# Side-chain replacements in a minibinder for a DUF2867 protein

The target is a DUF2867 domain-containing protein from Allobranchiibius, possibly just one domain of it.

Target sequence: MTARTAGRRGGVRRLTGADAEGAGHRATIGDWAQGFAVALAQDDPRSGEQLARAMFEGAPAPVRRLLEAGWRLVLGLRLLPAASDRAIVGWAISSSTDEEVVLTADSRLLTAVKIVRRDGPELIATTSVRYESKWGRLVWPVVLPAHLVIEPYLLGRAARSHRASGAG

Starting minibinder: MSKKKKKAKKRKKNFELMAKIFKTVFKILELKDDGGGGDSEKRRKKLKKYKKELKELLKEISDKDSPAMKLFKIFIAIFLKAVLN

Backbone model:
């Protein structure tokens, strides 16, 4: 493989089991988990929380509405008010450090945890799900096609947003 | 093939089709988000290719009428109007 700035321009990669474990996915272990990683610009100063806000609050309005509809209407997640400073797009912030933010939401169907963190030169986003009922196990696969596409889209977009600002 | 396996295979096919539709839409969004970052003629050709692929995929689901697929078709039509216009 030839290295033509591939590490800097690299697309979003899907994490496998060993990679997900090393990515700090340990904050919550559930019935289902998936992660994605993307390279960050060397001079990107943003914290985990700032990067998560760039992912979700910085997304185009139609994409934000799609996510909210899937979370609220399909998964039944109990989201906090959109304006709350203790949430990111309604997901409760359960912890926030310089490197990592942990977001939680739950419903009668499932409990979900999202972790957005930087790990050296990478931005990593993981999602884990614990089914709270048989119905959660049936419903989660309905949104999964969207999740597997939208999450890496948001992650890559967030990583690129610092470069577009000319900080580079 | 048992009844259970046949249903599971159909659900997997529909899952993959919905995923491919979303993937194609978001590839289009990525090209629009890049805003001239790269060869504009190559970007235009890719955009045309993905729009054509999307049209064919939407046609492929047009005759599927399970309740989940009906909802998906409505949802994706609204979403596409919002993101591609």
């Amino acid at each position: 493989m030839t290295a033509r700035t591939a590490g800097r321009r690299g697309g979003v990669r899907r994490l496998t089991g060993a990679d997900a474990e090393g990515a700090g996915h340990r904050a919550t272990i559930g019935d289902w988990a998936q992660g994605f990683a993307v390279a960050l610009a060397q001079d990107d100063p943003r914290s985990g929380e700032q990067l998560a806000r760039a992912m979700f609050e910085g997304a185009p309005a139609p994409v934000r509405r799609l996510l909210e509809a899937g979370w609220r209407l399909v998964l039944g997640l109990r989201l906090l008010p959109a304006a709350s400073d203790r949430a990111i797009v309604g997901w409760a912030i359960s912890s926030s450090t310089d490197e990592e933010v942990v977001l939680t939401a739950d419903s009668r169907l499932l409990t979900a945890v999202k972790i957005v963190r930087r790990d050296g030169p990478e931005l990593i986003a993981t999602t884990s799900v614990r089914y709270e009922s048989k119905w959660g196990r049936l419903v989660w696969p309905v949104v999964l096609p969207a999740h597997l596409v939208i999450e890496p889209y948001l992650l890559g977009r967030a990583a690129r947003s610092h470069r577009a600002s000319g900080a580079g | 093939m048992s009844k259970k396996k046949k249903k599971a295979k159909k659900r997997k096919k529909n899952f993959e089709l919905m995923a491919k539709i979303f993937k194609t839409v978001f590839k289009i969004l990525e090209l629009k988000d890049d805003g001239g970052g790269g060869d504009s003629e190559k970007r235009r050709k890719k955009l045309k290719k993905y729009k054509k692929e999307l049209k064919e995929l939407l046609k492929e689901i047009s005759d599927k009428d399970s309740p989940a697929m009906k909802l998906f078709k409505i949802f994706i039509a609204i979403f596409l109007k919002a993101v591609l216009n």

The structures and binding effects described here are a prediction model's estimates, and none has been measured.

## 1. What does Phe75His do to the starting design?

The modelled interface deteriorates sharply. Phe75, on the binder's third helix, lies against the target's Leu66 and Ala69, and with histidine there the binder has no reliable placement. A smaller, polar ring probably suits this nonpolar surface poorly. The starting design remains the baseline.

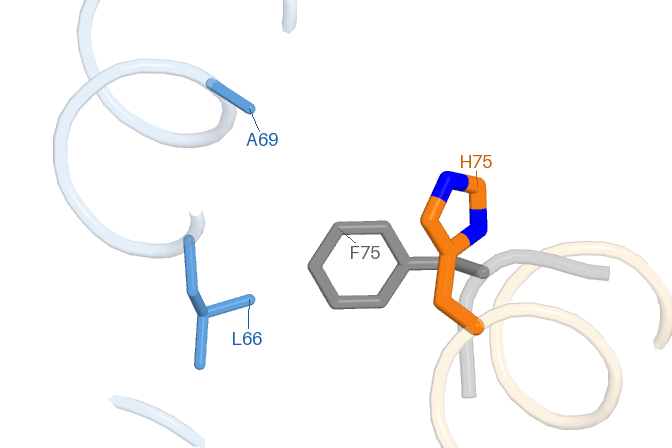
Phe75His overlaid on the earlier pose beside target Leu66 and Ala69, with the old side chain gray, the new one orange and target residues blue. In every panel, a dashed line is a polar contact in that particular model; some don't hold up in repeat predictions, and the text doesn't count them.

## 2. How does Phe15Ile/Phe79Tyr fare?

This mutant is inferior by the score and is dropped. In the baseline, Phe15 on the first helix covers target Leu144 and Pro145, while Phe79 on the third covers target Pro62, Val63 and Leu66. The mutant's position is uncertain. Either losing a ring at 15 or bringing a hydroxyl to a nonpolar patch at 79 could be responsible.

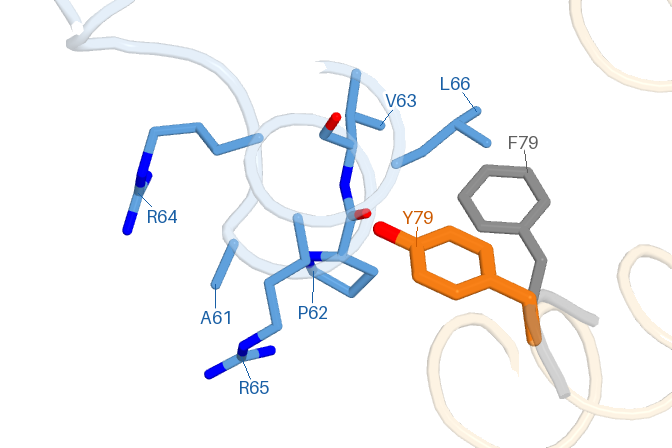
Phe79Tyr superimposed on the earlier pose, near target Pro62, Val63 and Leu66.

## 3. What follows from Phe26Asn/Leu29Met?

Binding is predicted to weaken greatly. The binder's Phe26 reaches from the first helix to target Val63, Val149, Ile150 and Tyr153, whereas its Leu29 only grazes Val63 and Tyr153. No dependable complex emerges for the mutant. Trading a well-packed ring for a small amide is the likelier cause, though the two replacements are not separated.

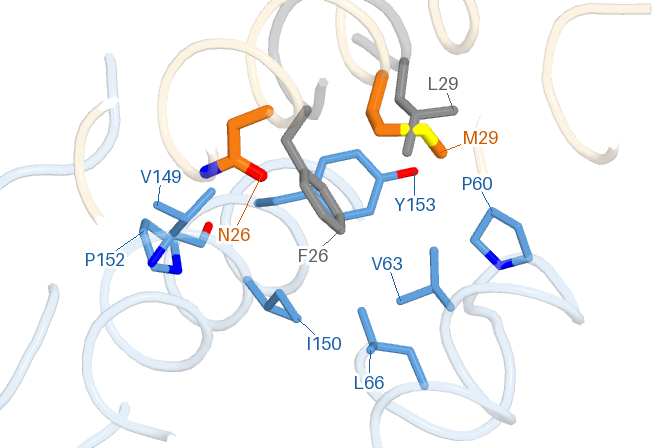
Phe26Asn/Leu29Met overlaid on the earlier pose, with target Val63, Val149, Ile150 and Tyr153.

## 4. Does Leu71Ile make a difference?

Yes, the modelled interface improves, and this mutant becomes the baseline. Leu71, on the binder's third helix, has no consistent contact with the target, and isoleucine merely brushes target Val74. Elsewhere, binder Phe22 gains contact with target Leu66. Branching closer to the backbone may adjust how the helices sit, so the benefit could be indirect.

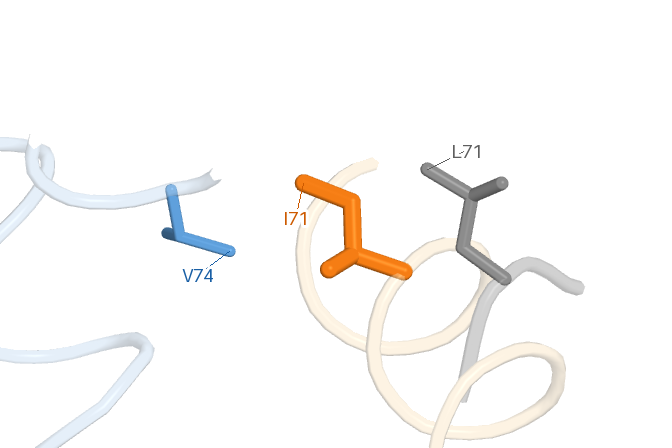
Leu71Ile beside target Val74.

## 5. What happens with Phe22His/Phe75Trp?

The pair is computed to be strongly unfavorable. In the baseline, Phe22 on the first helix bridges target Leu66, Ala146 and Val149, and Phe75 rests on target Leu66, Ala69, Gly70 and Val74. The mutant cannot be placed with confidence. Histidine may be too polar or tryptophan too bulky, and the pair cannot tell us which.

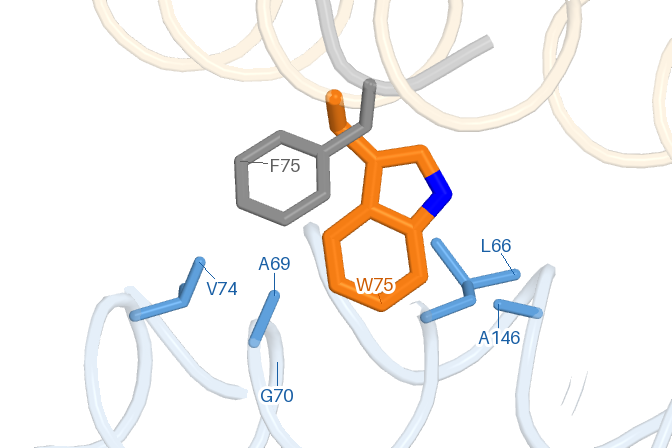
Phe75Trp near target Leu66, Ala69, Gly70 and Val74.

## 6. What is the effect of Phe79Leu?

The score is essentially unchanged, and the baseline stays. Leucine meets the same target residues as phenylalanine: Pro62, Val63 and Leu66. Binder Leu29 and Ile78 gain contact with target Tyr153 and Leu66 respectively, while binder Phe15 loses target Leu144 and Leu148, and binder Met18 loses target Pro145. In this pose, a branched hydrocarbon can apparently stand in for the ring.

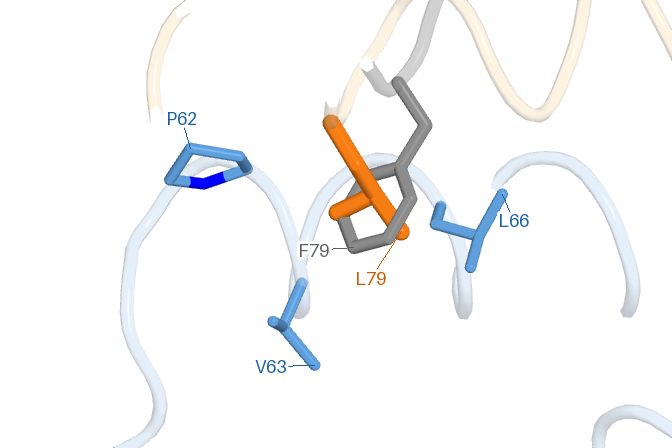
Phe79Leu with target Pro62, Val63 and Leu66.

## 7. How does Phe79Gln compare with the baseline?

It is far inferior by the score. The phenylalanine's packing against target Pro62, Val63 and Leu66 gives way to an unresolved binding arrangement. Glutamine's amide needs hydrogen-bond partners, which these side chains cannot offer, so burying it is probably costly.

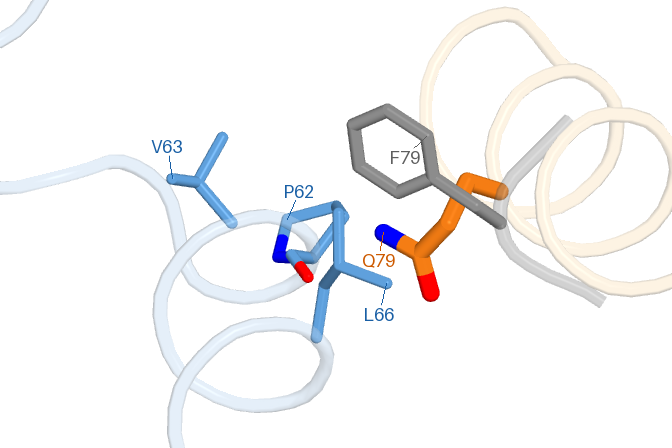
Phe79Gln laid over the earlier pose at target Pro62, Val63 and Leu66.

## 8. Where does Phe79Met leave the design?

The modelled interface deteriorates. Methionine still touches target Pro62, Val63 and Leu66, but binder Phe15 and Met18 lose the same contacts as in the leucine mutant, this time with no gains elsewhere. Being nonpolar seems insufficient at 79, and a flexible, unbranched chain may support the packing less well.

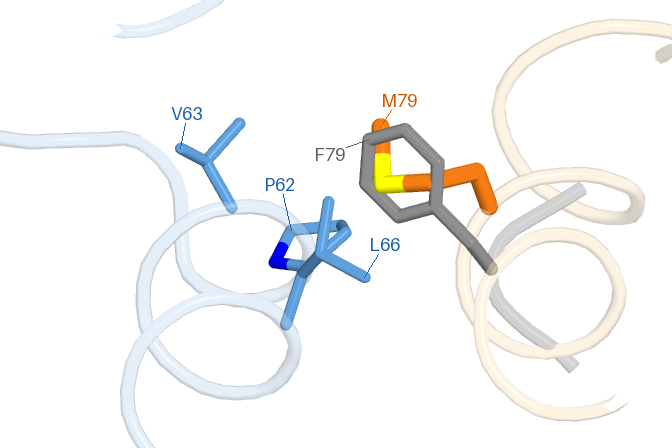
Phe79Met against target Pro62, Val63 and Leu66.

## 9. What does Lys23Leu change?

It is predicted to weaken binding, so lysine stays. On the binder's first helix, both the old and new side chains lean on target Val149, and the contacts do not explain the decline. One possibility is that lysine fits a partly exposed site, with its carbon chain on the valine and its charge in water.

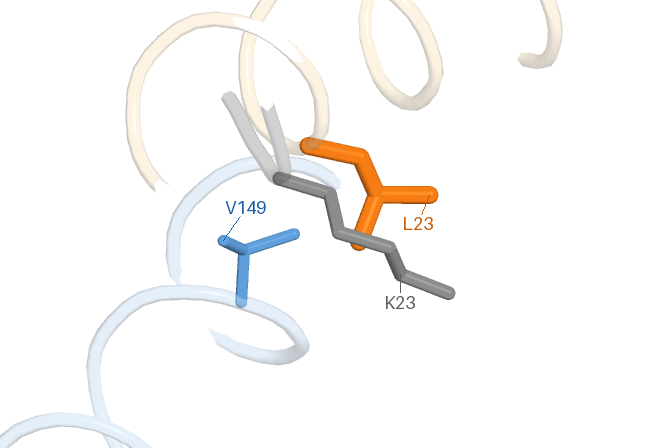
Lys23Leu next to target Val149.

## 10. And Lys23Tyr?

This replacement is computed to be very unfavorable. Where the binder's lysine rests on target Val149, tyrosine leaves the whole pose in doubt. Taken with the leucine result, this suggests that position 23 prefers a slender, charged side chain to added hydrophobic bulk.

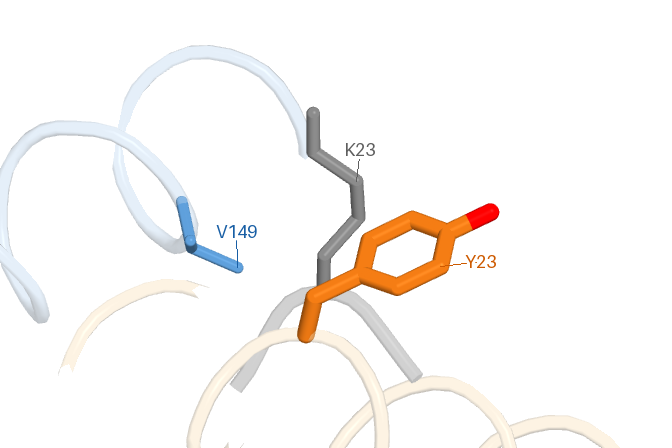
Lys23Tyr near target Val149.

## 11. What comes of Phe79Asn?

A large loss of binding is predicted. No convincing docking survives the replacement of the ring that covers target Pro62, Val63 and Leu66. Asparagine is short, polar and a poor helix former, and its resemblance to the glutamine result points to an amide being ill suited here.

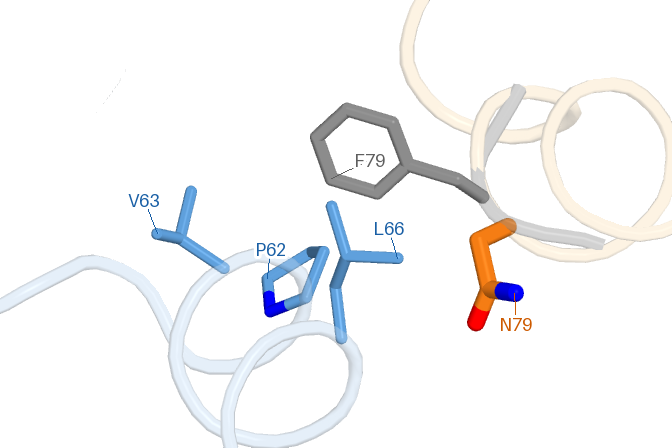
Phe79Asn overlaid on the earlier pose, beside target Pro62, Val63 and Leu66.

## 12. How does the design respond to Leu29Ala/Glu30Leu?

The modelled interface improves greatly, making this the new baseline. Both positions are on the first helix. Leu29 only skims target Val63 and Tyr153, but Ala29 sits against target Pro62. Leu30 takes over Glu30's contact with target Tyr153, offering its ring a hydrocarbon in place of a carboxylate.

The binder also shifts. Its Phe22 exchanges target Leu66 for Ile150, and its Asp33 reaches target Pro60 and Pro62. Binder Phe75 leaves target Ala69, and binder Phe79 leaves target Pro62. Less bulk at 29 and a nonpolar residue at 30 plausibly allow a better seating, but neither can be credited alone.

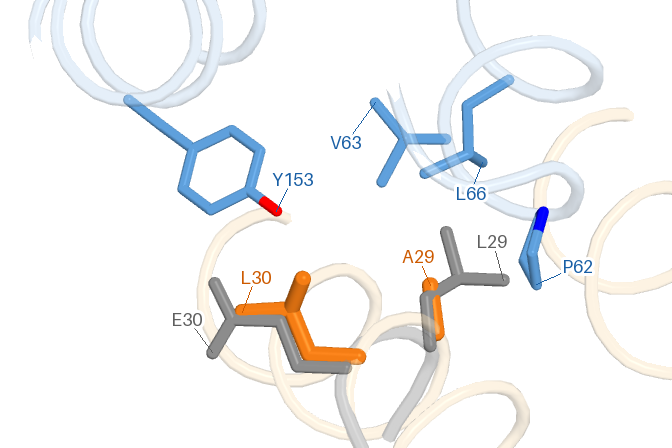
Leu29Ala/Glu30Leu with the old binder laid onto the new pose, near target Pro62, Val63, Leu66 and Tyr153.

## 13. What is the result of Phe75Tyr/Ala82Met?

The mutant is inferior by the score and is set aside. On the third helix, Phe75 now contacts target Val74, Val142 and Val143, and tyrosine swaps Val142 for Gly70. Binder Ala82 lies against target Arg65 and makes a backbone hydrogen bond with it, whereas methionine contacts target Ala69 instead. Binder Ile78 also loses target Leu73. A hydroxyl among valines or extra bulk at 82 could each account for the decline.

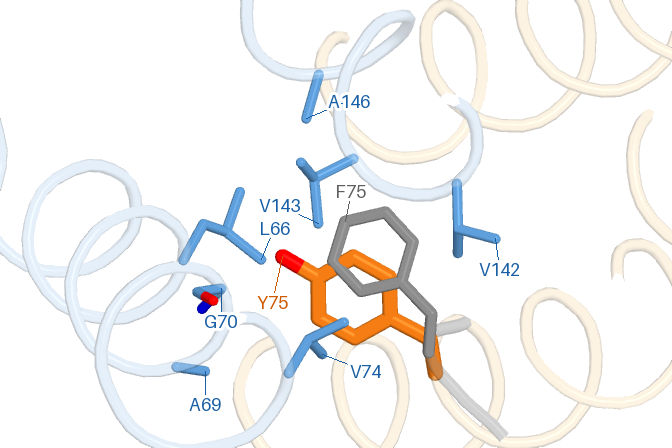
Phe75Tyr among target Gly70, Val74, Val142 and Val143.

## 14. Does Asp33Gln matter?

The predicted binding hardly changes, so aspartate stays. Either side chain, on the first helix, lies against target Pro60 and Pro62. Binder Lys32 gains target Pro62, while binder Ile71 loses target Val142. The negative charge at 33 appears dispensable in this pose.

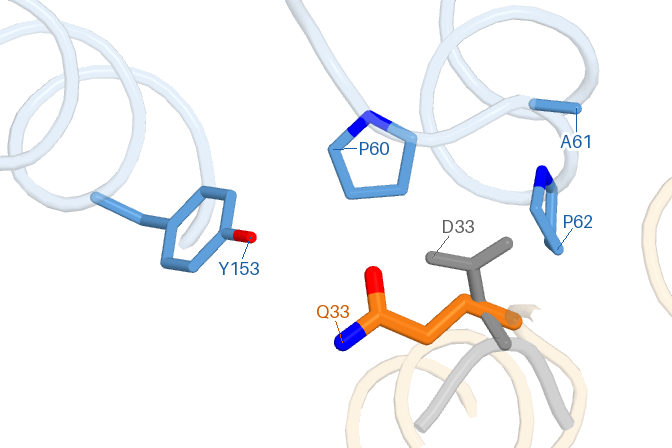
Asp33Gln beside target Pro60 and Pro62.

## 15. What does Ala68Tyr do?

It is computed to be roughly neutral and is not kept. Ala68, on the binder's third helix, scarcely reaches target Leu138 and Val142, while tyrosine settles against both. Binder Phe22, Lys32 and Val83 also gain contacts, with target Leu66, Pro62 and Arg65 respectively. Why these additions bring no advantage is unclear.

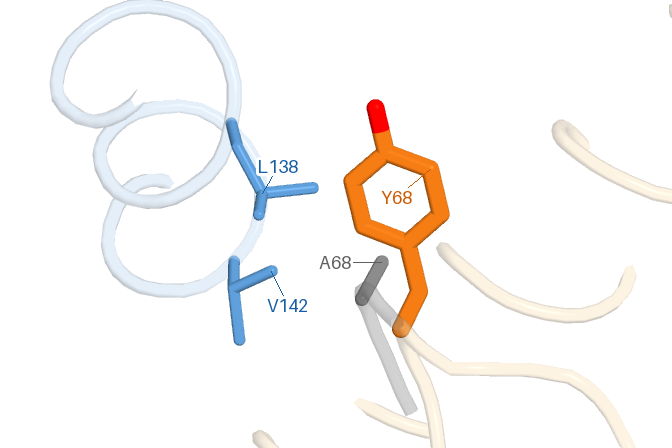
Ala68Tyr with target Leu138 and Val142.

## 16. How does Phe22Tyr perform?

It is predicted to strengthen binding and joins the baseline. Binder Phe22 contacts target Ala146, Val149 and Ile150. Tyrosine instead rests on target Pro145 and Ala146 and hydrogen-bonds to the backbone of target Val142. The ring still packs while its hydroxyl finds a partner, which probably explains the gain.

Elsewhere, binder Met18 picks up target Val142 as binder Ile71 loses it. Binder Lys32 gains target Pro62, and binder Val83 forms a backbone hydrogen bond with target Arg65.

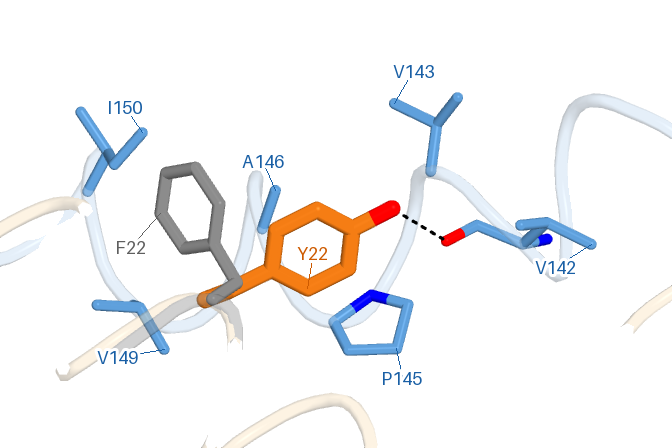
Phe22Tyr near target Val142, Pro145, Ala146, Val149 and Ile150.

## 17. What about Ala19Gln/Ala68Tyr?

The mutant is about level with the baseline, which is retained. Ala19 on the first helix is barely within reach of target Pro145 and Val149, while glutamine makes firmer contact with Pro145. Binder Tyr68 covers target Leu138, Pro141 and Val142. Both sites evidently have room, but filling it yields no net benefit.

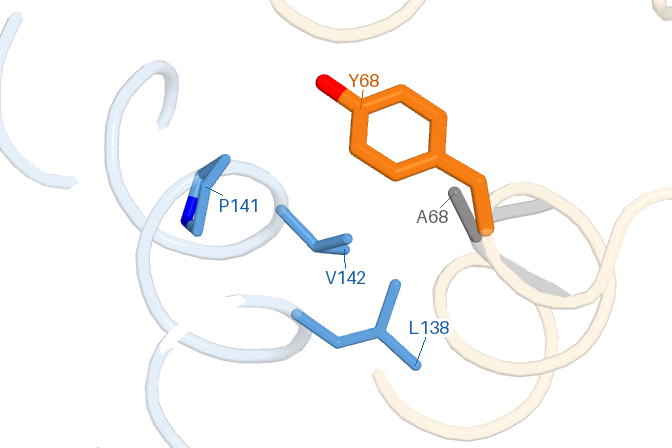
Ala68Tyr against target Leu138, Pro141 and Val142.

## 18. What does Tyr22Lys do?

The modelled interface deteriorates severely, so tyrosine stays. Lysine removes the ring on target Pro145 and Ala146 and the hydroxyl that reaches the target's Val142 backbone, and no trustworthy pose remains. A flexible, charged chain is probably a poor match for this largely nonpolar site.

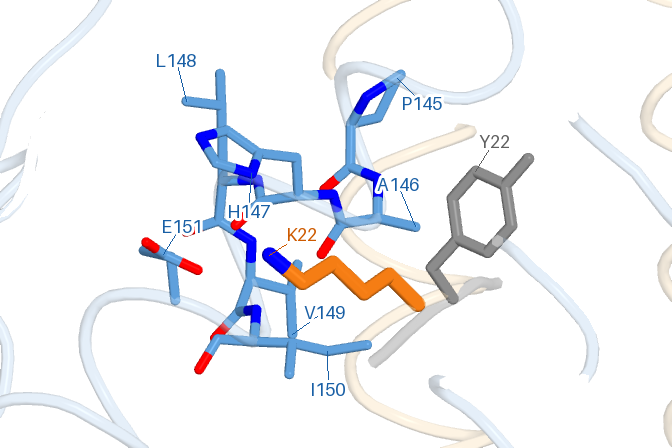
Tyr22Lys superimposed on the earlier pose, near target Pro145, Ala146, Val149 and Ile150.

## Which design comes out best, and what does this target want?

The best design carries Phe22Tyr/Leu29Ala/Glu30Leu/Leu71Ile. It is far superior to the start by the score, and its interface is predicted with confidence.

Final sequence: MSKKKKKAKKRKKNFELMAKIYKTVFKIALLKDDGGGGDSEKRRKKLKKYKKELKELLKEISDKDSPAMKIFKIFIAIFLKAVLN

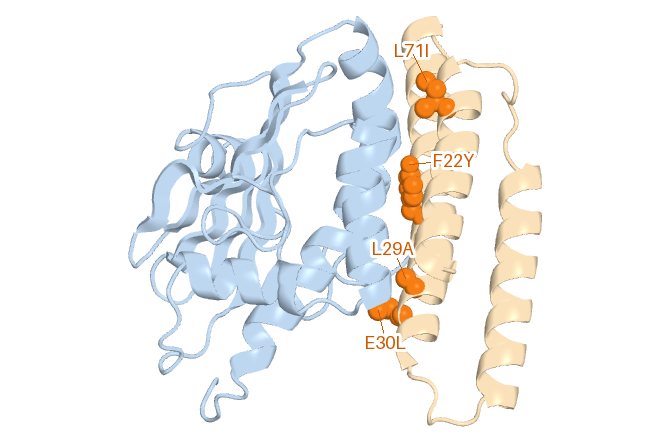
The final complex, with the target pale blue, the binder pale orange and side chains that differ from the start as orange spheres.

The predictions favor two binder helices presenting mostly nonpolar side chains to the target's helical surface. On the first helix, Phe15 and Met18 gather around target Pro145, and Phe26 spans target Val63, Val149, Ile150 and Tyr153. Position 22 does best with tyrosine, which combines packing with a hydrogen bond to the target's Val142 backbone. Lysine is preferred at 23. Small Ala29 against target Pro62 and nonpolar Leu30 against target Tyr153 are favored as a pair.

On the third helix, Ile71 is preferred to leucine and ends up against target Leu138. Phe75 sits among target Val74, Val139, Val142 and Val143, while Phe79 covers target Leu66, Ala69, Gly70 and Val74. Leucine is an adequate substitute at 79, though it is tested only in the earlier pose. Binder Ala82 and Val83 add backbone hydrogen bonds with target Arg65.

The predictions argue against histidine at binder position 75, amides or methionine at 79, lysine at 22, and leucine or tyrosine at 23. Enlarging 68, alone or together with 19, adds contact without a computed gain.